# Side-chain substitutions in a minibinder against a chemotaxis protein

The target is a chemotaxis protein from Betaproteobacteria, possibly one domain of it. Its site is a long, mostly helical surface, rich in leucine and valine and interspersed with charged side chains.

Target sequence: MTIQQTTPHLGLPLPHPDNSLEDDVPRIRAALAALDRKVEALDTLLHSDDLTLDTVQELVGAVKAARSDIGALNTLVAGQLAANSAAINTQLSSQDQRVAAQLTAISSLLYAGL

Starting binder, 68 residues: SDLSREVKREARQGMRNIESTLNLAERKVEKIAASGKASDEDIKEARKEIRETRADARKVYQNVIDLA

Predicted starting complex, target first:
């Protein structure tokens, strides 16, 4: 059950905090590769000798689309990082509680044995 | 793991390519600014969008590295 979202302008695959990292790593890789190809496709515009207002507007539009999709990707990657960190911290806290309970039980047995 | 190293390599390569493309975009904007054919407002908007895209791309790169 992999949640499949894409960015609104470039169609980049988005990860999702409810997906496993194993399911989303290929999606992050595909999004980065697709972003690279979309940014590279600006090369024709950027190497043009056309110095008109239309060229500036086309450049701004293309940069804005890339920026919007980078922002969406960043938000979801950051959310996945936060979810992963929270899960690790919960697991560590549970292990700490288990160890503390074991030490208390051992200490109680040692105290009673005297 | 192999997957983690491959994600990091692809992110670094992609970031280098984005930086190169945005550098070229800045040079193009400055040529258009020097030509006088675009308004000061359009040139300021183009500079702003390029600067902020670079910053946001760097954040994505770092977050991908931190995740992997």
């Amino acid at each position: 059950m992999t949640i499949q979202q894409t960015t609104p302008h470039l169609g980049l695959p988005l990860p999702h905090p409810d997906n496993s990292l194993e399911d989303d790593v290929p999606r992050i890789r595909a999004a980065l590769a697709a972003l690279d190809r979309k940014v590279e496709a600006l090369d024709t515009l950027l190497h043009s000798d056309d110095l008109t207002l239309d060229t500036v507007q086309e450049l701004v539009g293309a940069v804005k689309a890339a920026r919007s999709d980078i922002g969406a990707l960043n938000t979801l990657v950051a959310g996945q990082l936060a979810a992963n960190s929270a899960a690790i911290n919960t697991q560590l806290s549970s292990q700490d509680q288990r160890v503390a309970a074991q030490l208390t039980a051992i200490s109680s047995l040692l105290y009673a044995g005297l | 793991s192999d997957l983690s190293r491959e994600v990091k390599r692809e992110a670094r390569q992609g970031m280098r390519n984005i930086e190169s493309t945005l550098n070229l975009a800045e040079r193009k904007v400055e040529k258009i600014a020097a030509s006088g054919k675009a308004s000061d407002e359009d040139i300021k908007e183009a500079r702003k969008e390029i600067r902020e895209t670079r910053a946001d791309a760097r954040k994505v790169y770092q977050n991908v590295i931190d995740l992997a």

The binder lays two helices along this site. Helix 1 runs from target Val25 and Arg29 toward the loop at target Leu51, and helix 2 returns past target Arg67 to Leu81. Every structure and binding outcome here comes from computation rather than experiment. Each mutant is made from, and compared with, the working design, meaning the best one so far.

## Ile18Met and Glu49Val

Ile18Met in helix 1 and Glu49Val in helix 2 are together predicted to strengthen binding. Met18 keeps the contact with target Val39 and also reaches Leu35 and Ile70. Val49 gives up a salt bridge to target Arg67, stays against Lys64 and adds Val63. Broader nonpolar contact may explain the gain, though neither substitution can be credited alone. Both enter the working design.

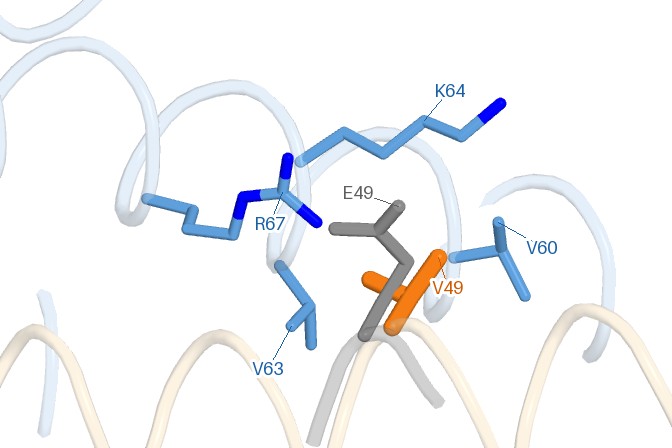
Glu49Val beside target Val60, Val63, Lys64 and Arg67, with the old side chain gray, the new one orange and target residues blue. Only one of the repeated predictions is pictured each time, with dashes for its possible hydrogen bonds; a bond that most other predictions lack is treated as absent in the text.

## Val60Ile

Val60Ile, in helix 2, scores below the working design. Both side chains touch target Ile70, Leu73 and Asn74, and isoleucine adds Val77. The contacts do not explain the decline. Val60 stays.

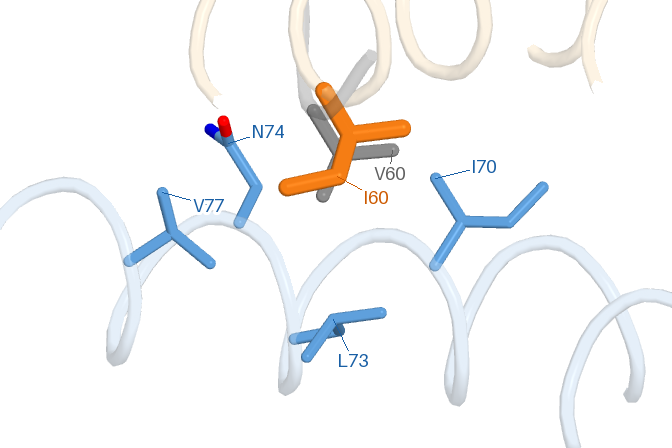
Val60Ile with target Ile70, Leu73, Asn74 and Val77.

## Lys28Ile and Val49Ile

With Lys28Ile in helix 1 and Val49Ile in helix 2, the predicted effect is strongly negative, and the mutant cannot be placed reliably. In the working design, Lys28 lies against target Leu46 and hydrogen-bonds to the backbone of Leu46 and Ser48, while Val49 meets target Val63 and Lys64. An isoleucine side chain cannot make those hydrogen bonds, but added bulk at binder position 49 could also matter. Neither is kept.

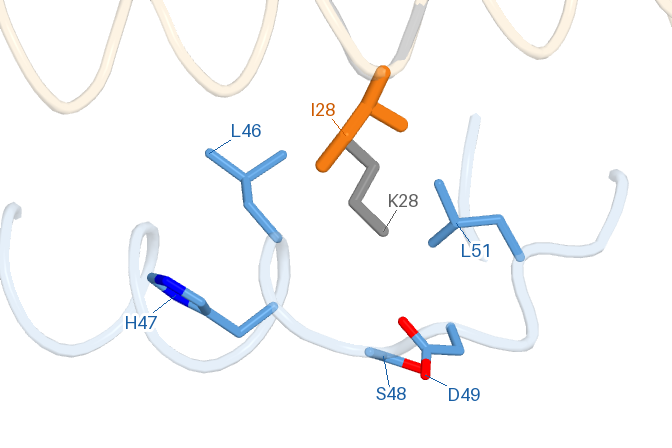
Lys28Ile laid onto the earlier design's pose, near target Leu46, Ser48 and Leu51.

## Ile32Met and Asn63Ile

This mutant combines Ile32Met in helix 1 with Asn63Ile in helix 2, and the modelled interface deteriorates. Met32 keeps target Val56 but exchanges Leu51 for Thr55. Ile63 replaces a hydrogen bond to target Asn74 with a contact to Val77, which binder Val64 no longer touches. The new packing may merely displace existing interactions, and the pair is dropped.

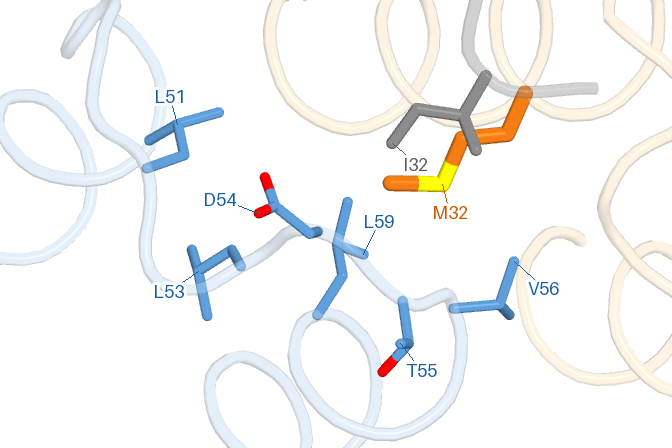
Ile32Met near target Leu51, Thr55 and Val56.

## Lys28Met

Lys28Met, alone in helix 1, is predicted to weaken binding. Methionine rests against target Leu46 and Leu51 but loses the hydrogen bonds to the target backbone. Lysine's amino group therefore appears more useful here than extra nonpolar contact, and Lys28 remains.

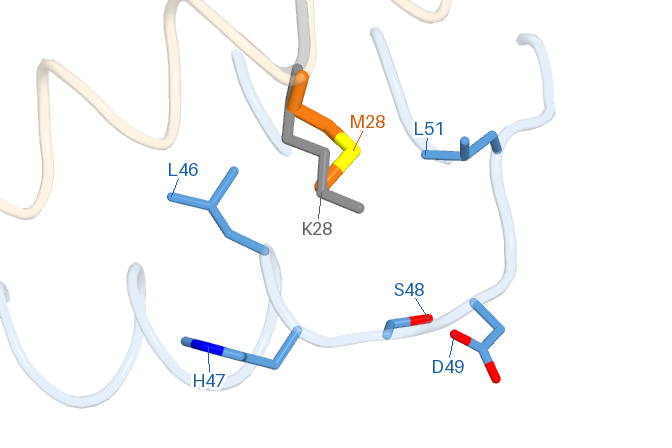
Lys28Met beside target Leu46, Ser48 and Leu51.

## Ala11Glu, Asn17Glu and Glu52His

Ala11Glu and Asn17Glu in helix 1, with Glu52His in helix 2, score far below the working design and yield no trustworthy pose. Beforehand, Ala11 grazes target Leu32, Asn17 hydrogen-bonds to target Asp36, and Glu52 pairs with target Arg67. New acids beside a leucine and an aspartate are plausibly unfavorable, although the three effects cannot be separated. All are discarded.

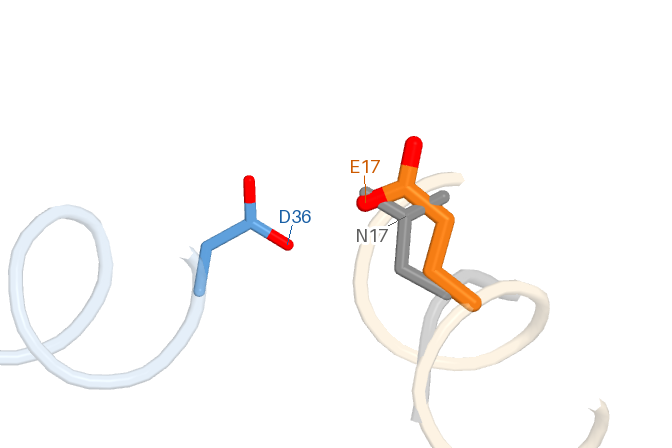
Asn17Glu and target Asp36.

## Thr21Lys and Ile50Tyr

Thr21Lys in helix 1 and Ile50Tyr in helix 2 leave predicted binding about unchanged. Thr21 touches target Val39, Leu42 and Asp43; lysine instead lies along target Val39, Glu40 and Leu46, forming salt bridges with Glu40 and Asp43. Tyr50 covers target Leu59, Val60 and Val63, where isoleucine hardly reaches Val63. Losses elsewhere, including binder Lys28's hydrogen bond to target Leu46, may offset these gains. Neither substitution is adopted.

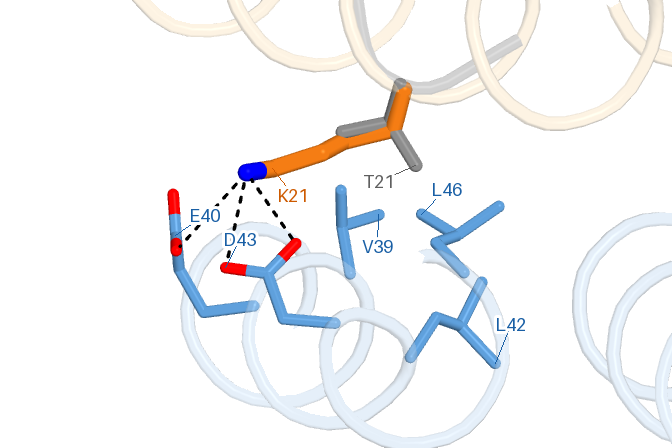
Thr21Lys with target Val39, Glu40, Leu42, Asp43 and Leu46.

## Thr21Phe

At the same helix 1 position, Thr21Phe is predicted to improve binding. The ring retains threonine's contacts with target Val39, Leu42 and Asp43 and extends to Leu46, Ala62 and Val63. It probably fills nonpolar space between the target's helices that threonine is too short to reach. The gain comes despite a lost hydrogen bond from binder Asn63 to target Asn74. Phe21 is carried forward.

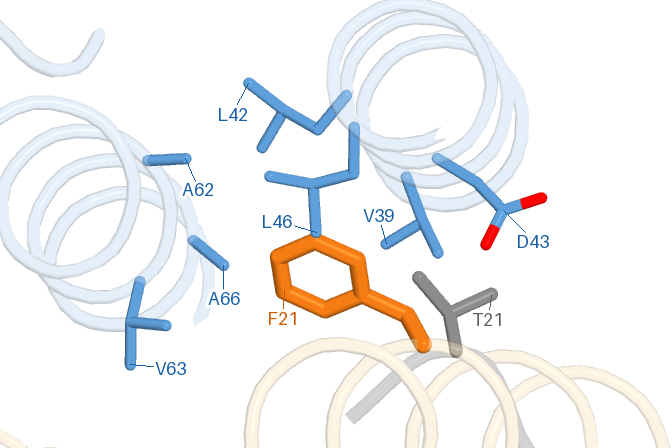
Thr21Phe among target Val39, Leu42, Leu46, Ala62 and Val63.

## Glu52Leu, Asp56Pro and Lys59Glu

Glu52Leu, Asp56Pro and Lys59Glu all lie in helix 2, and their predicted effect is strongly positive. The salt bridges from Glu52 and Asp56 to target Arg67 disappear. Leu52 only brushes that arginine, and Pro56 target Ile70. Glu59 just reaches target Asn74, whereas Lys59 has no steady partner.

These local contacts do not explain the gain. Farther away, binder Ala25, Ile32 and Asp42 pick up target Leu59, Leu51 and Leu53, respectively. Proline tends to bend helices, so the binder may sit differently, but no substitution is isolated. All three join the working design.

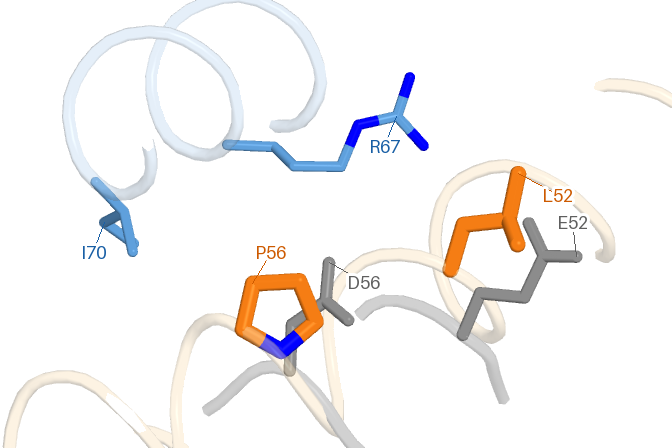
Asp56Pro and Glu52Leu with target Arg67 and Ile70.

## Val49Glu

Val49Glu restores the starting residue in helix 2 and scores about level with the working design. Glutamate keeps target Lys64, trades Val63 for Val60, and gains a salt bridge and a backbone hydrogen bond with target Arg67. This mixed patch seems to accept either nonpolar packing or charge pairing. Val49 is retained.

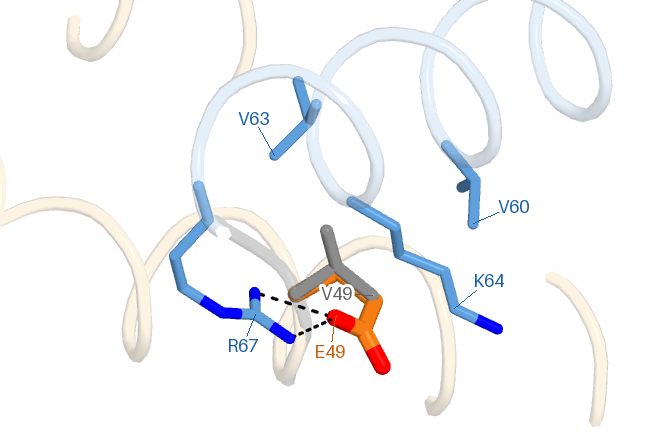
Val49Glu beside target Val60, Val63, Lys64 and Arg67.

## Asp42Gln and Leu67Lys

Asp42Gln and Leu67Lys, at opposite ends of helix 2, are predicted to impair binding severely. Gln42 touches target Leu53 just as aspartate does. Leu67 meets target Leu21, Gln80 and Leu81, but lysine keeps only Leu81, and nearby binder Val64 loses target Ile28 and Val77. Charge in this nonpolar patch is a plausible cause, though it is not tested alone. Both are set aside.

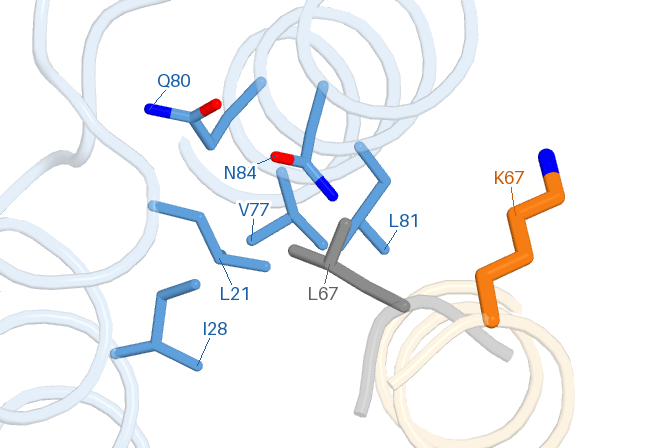
Leu67Lys among target Leu21, Ile28, Val77, Gln80 and Leu81.

## Val60Lys

With Val60Lys in helix 2, the modelled interface deteriorates sharply, leaving no dependable pose. Valine sits against target Ile70, Leu73 and Asn74, which offer no acid to balance a lysine. Taken with Val60Ile, this suggests a preference for a compact nonpolar side chain. The working design keeps valine.

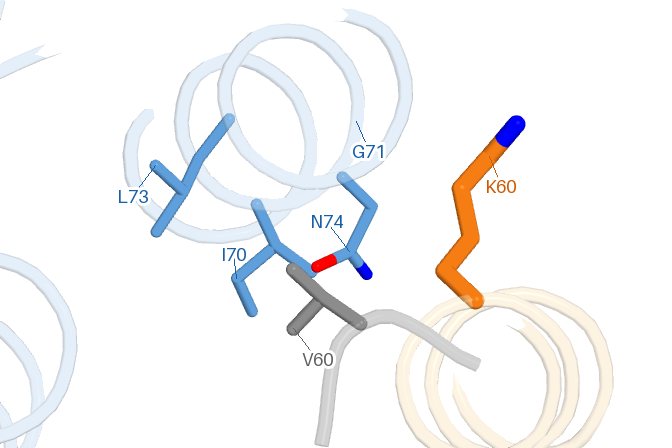
Val60Lys with target Ile70, Gly71, Leu73 and Asn74.

## Leu3Glu and Phe21Val

For the helix 1 pair Leu3Glu and Phe21Val, the predicted effect is negative. Glu3 keeps target Val25 but loses Arg29, forming no salt bridge with it. Val21 touches target Val39, Leu42 and Asp43, yet falls short of the ring's partners Leu46, Leu59 and Val63. Reduced packing at either position could contribute, and neither change is kept.

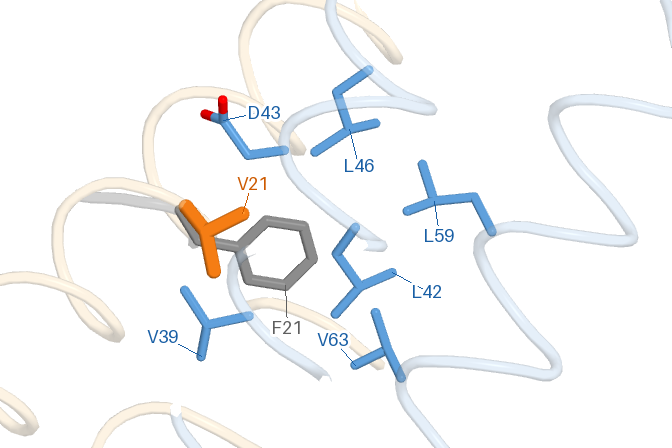
Phe21Val with target Val39, Leu42, Leu46, Leu59 and Val63.

## Met18Ser, Lys28Arg and Ala46Ser

The mutant carrying Met18Ser and Lys28Arg in helix 1 and Ala46Ser in helix 2 scores far below the working design. Ser18 nearly loses methionine's contact with target Val39. Arg28 preserves lysine's interactions with target Leu46, adding Leu51 and a hydrogen bond to the Ser48 backbone. Ser46, like alanine, only skims target Val56 and Val60. Polar serines facing nonpolar surfaces may be costly, although arginine cannot be cleared. None is adopted.

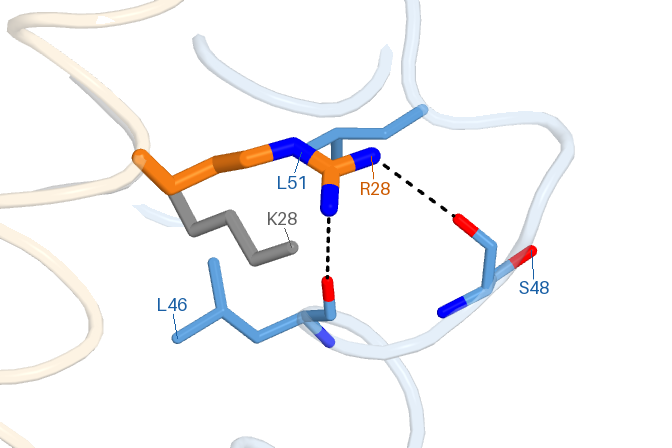
Lys28Arg beside target Leu46, Ser48 and Leu51.

## Ala11Leu and Leu67Lys

Ala11Leu in helix 1 and Leu67Lys in helix 2 are predicted to weaken binding greatly, and the binder's placement becomes uncertain. Leucine adds bulk where Ala11 lightly touches target Leu32, while lysine replaces the side chain that meets target Leu21, Gln80 and Leu81. A second large decline involving Leu67Lys adds to the suspicion against it without isolating it. The pair is dropped.

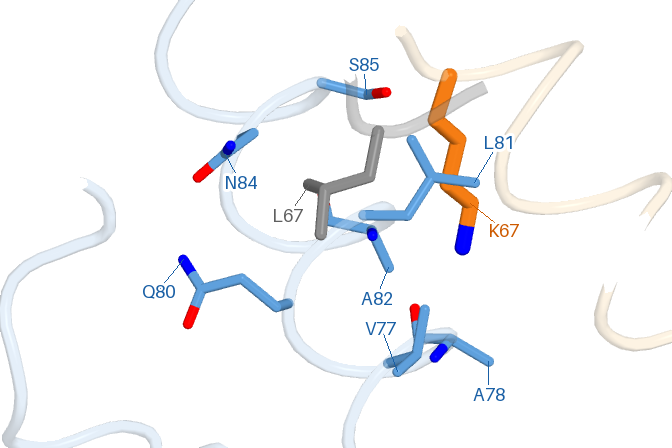
Leu67Lys laid onto the earlier design's pose, near target Val77, Gln80, Leu81 and Asn84.

## Asn17Met and Ala46Lys

Combining Asn17Met in helix 1 with Ala46Lys in helix 2 has a strongly negative predicted effect, and no reliable complex emerges. Asn17 makes only glancing contact with target Asp36 and Val39, as Ala46 does with target Val56 and Val60. A long, charged side chain may fit poorly by the latter valines, though methionine's share is unknown. The working design is unchanged.

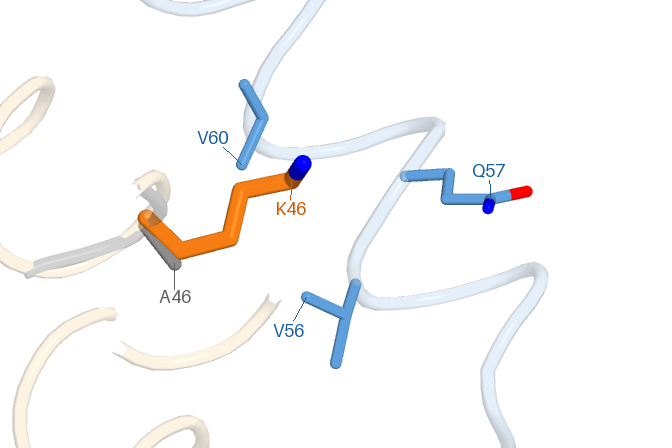
Ala46Lys laid onto the earlier design's pose, beside target Val56, Gln57 and Val60.

## Asn17Asp, Phe21Gln and Leu67Phe

Asn17Asp and Phe21Gln in helix 1, with Leu67Phe in helix 2, are predicted to impair binding greatly. Asp17 brings a like charge near target Asp36. Gln21 hydrogen-bonds to target Asp43 but loses Leu42, Leu59 and Val63. Phe67 exchanges target Leu21 for Ile28. Repulsion and lost nonpolar packing may both contribute, and all three are discarded.

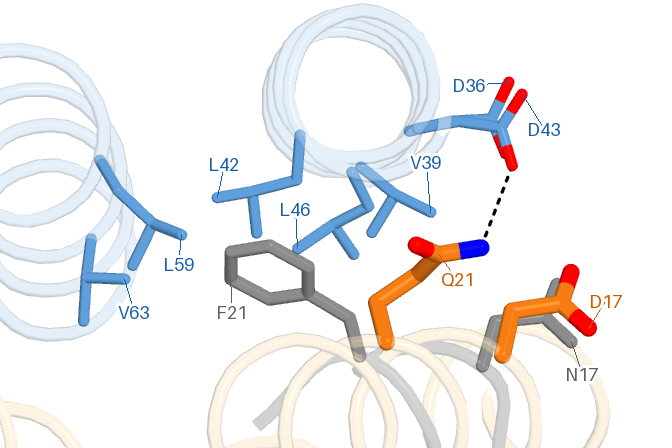
Phe21Gln and Asn17Asp with target Asp36, Leu42, Asp43, Leu59 and Val63.

## Leu24Tyr and Ala57Tyr

With Leu24Tyr in helix 1 and Ala57Tyr in helix 2, the modelled interface deteriorates markedly. Tyr24 keeps target Leu46 and adds His47, and Tyr57 rests on target Ile70, which alanine scarcely reaches. Meanwhile, binder Phe21 loses target Val63 and binder Thr53 loses target Arg67. The bulky rings may disturb their neighbors' fit, and neither is kept.

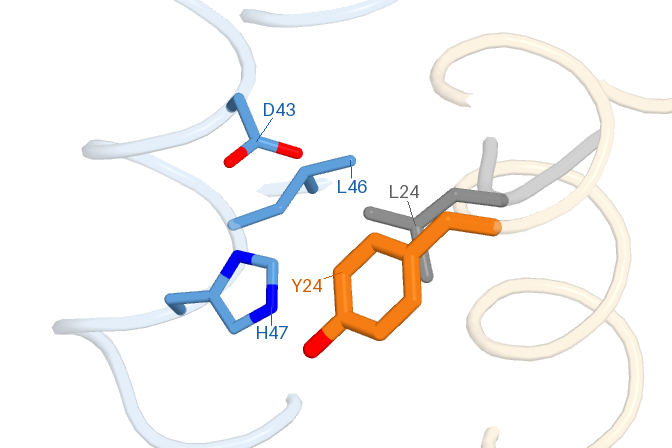
Leu24Tyr near target Asp43, Leu46 and His47.

## What this target wants from a binder

The best design carries Ile18Met, Thr21Phe, Glu49Val, Glu52Leu, Asp56Pro and Lys59Glu. It scores far above the start, and its interface is predicted with confidence.

Final sequence: SDLSREVKREARQGMRNMESFLNLAERKVEKIAASGKASDEDIKEARKVIRLTRAPAREVYQNVIDLA

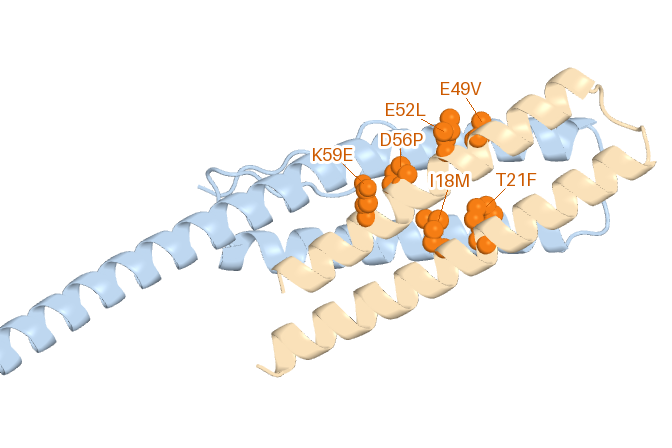
The final complex, with the target pale blue, the binder pale orange and side chains that differ from the start as orange spheres.

On binder helix 1, the predictions favor a large nonpolar ring at position 21, spanning target Val39, Leu42, Leu46, Leu59 and Val63, and a hydrogen-bond donor such as Lys28 for the target backbone at Leu46. Binder Leu3, Met18 and Ile32 extend the packing, though they are only changed in combinations. Binder Glu6 and Glu10 pair with target Arg29, and binder Glu45 with target Lys64, all untested.

On helix 2, they favor compact Val60 against target Ile70 and Leu73 and, less certainly, Leu67 against target Leu21 and Leu81. Binder position 49 accepts valine or glutamate. Binder Leu52, Pro56 and Glu59 are favored as a set, even at the cost of salt bridges.

The predictions argue against enlarging or charging binder position 60 and against making position 28 nonpolar. Combined mutants also caution against lysine at binder positions 46 and 67, acids near target Asp36, and paired tyrosines at binder positions 24 and 57. On this surface, added contacts alone do not reliably improve predicted binding.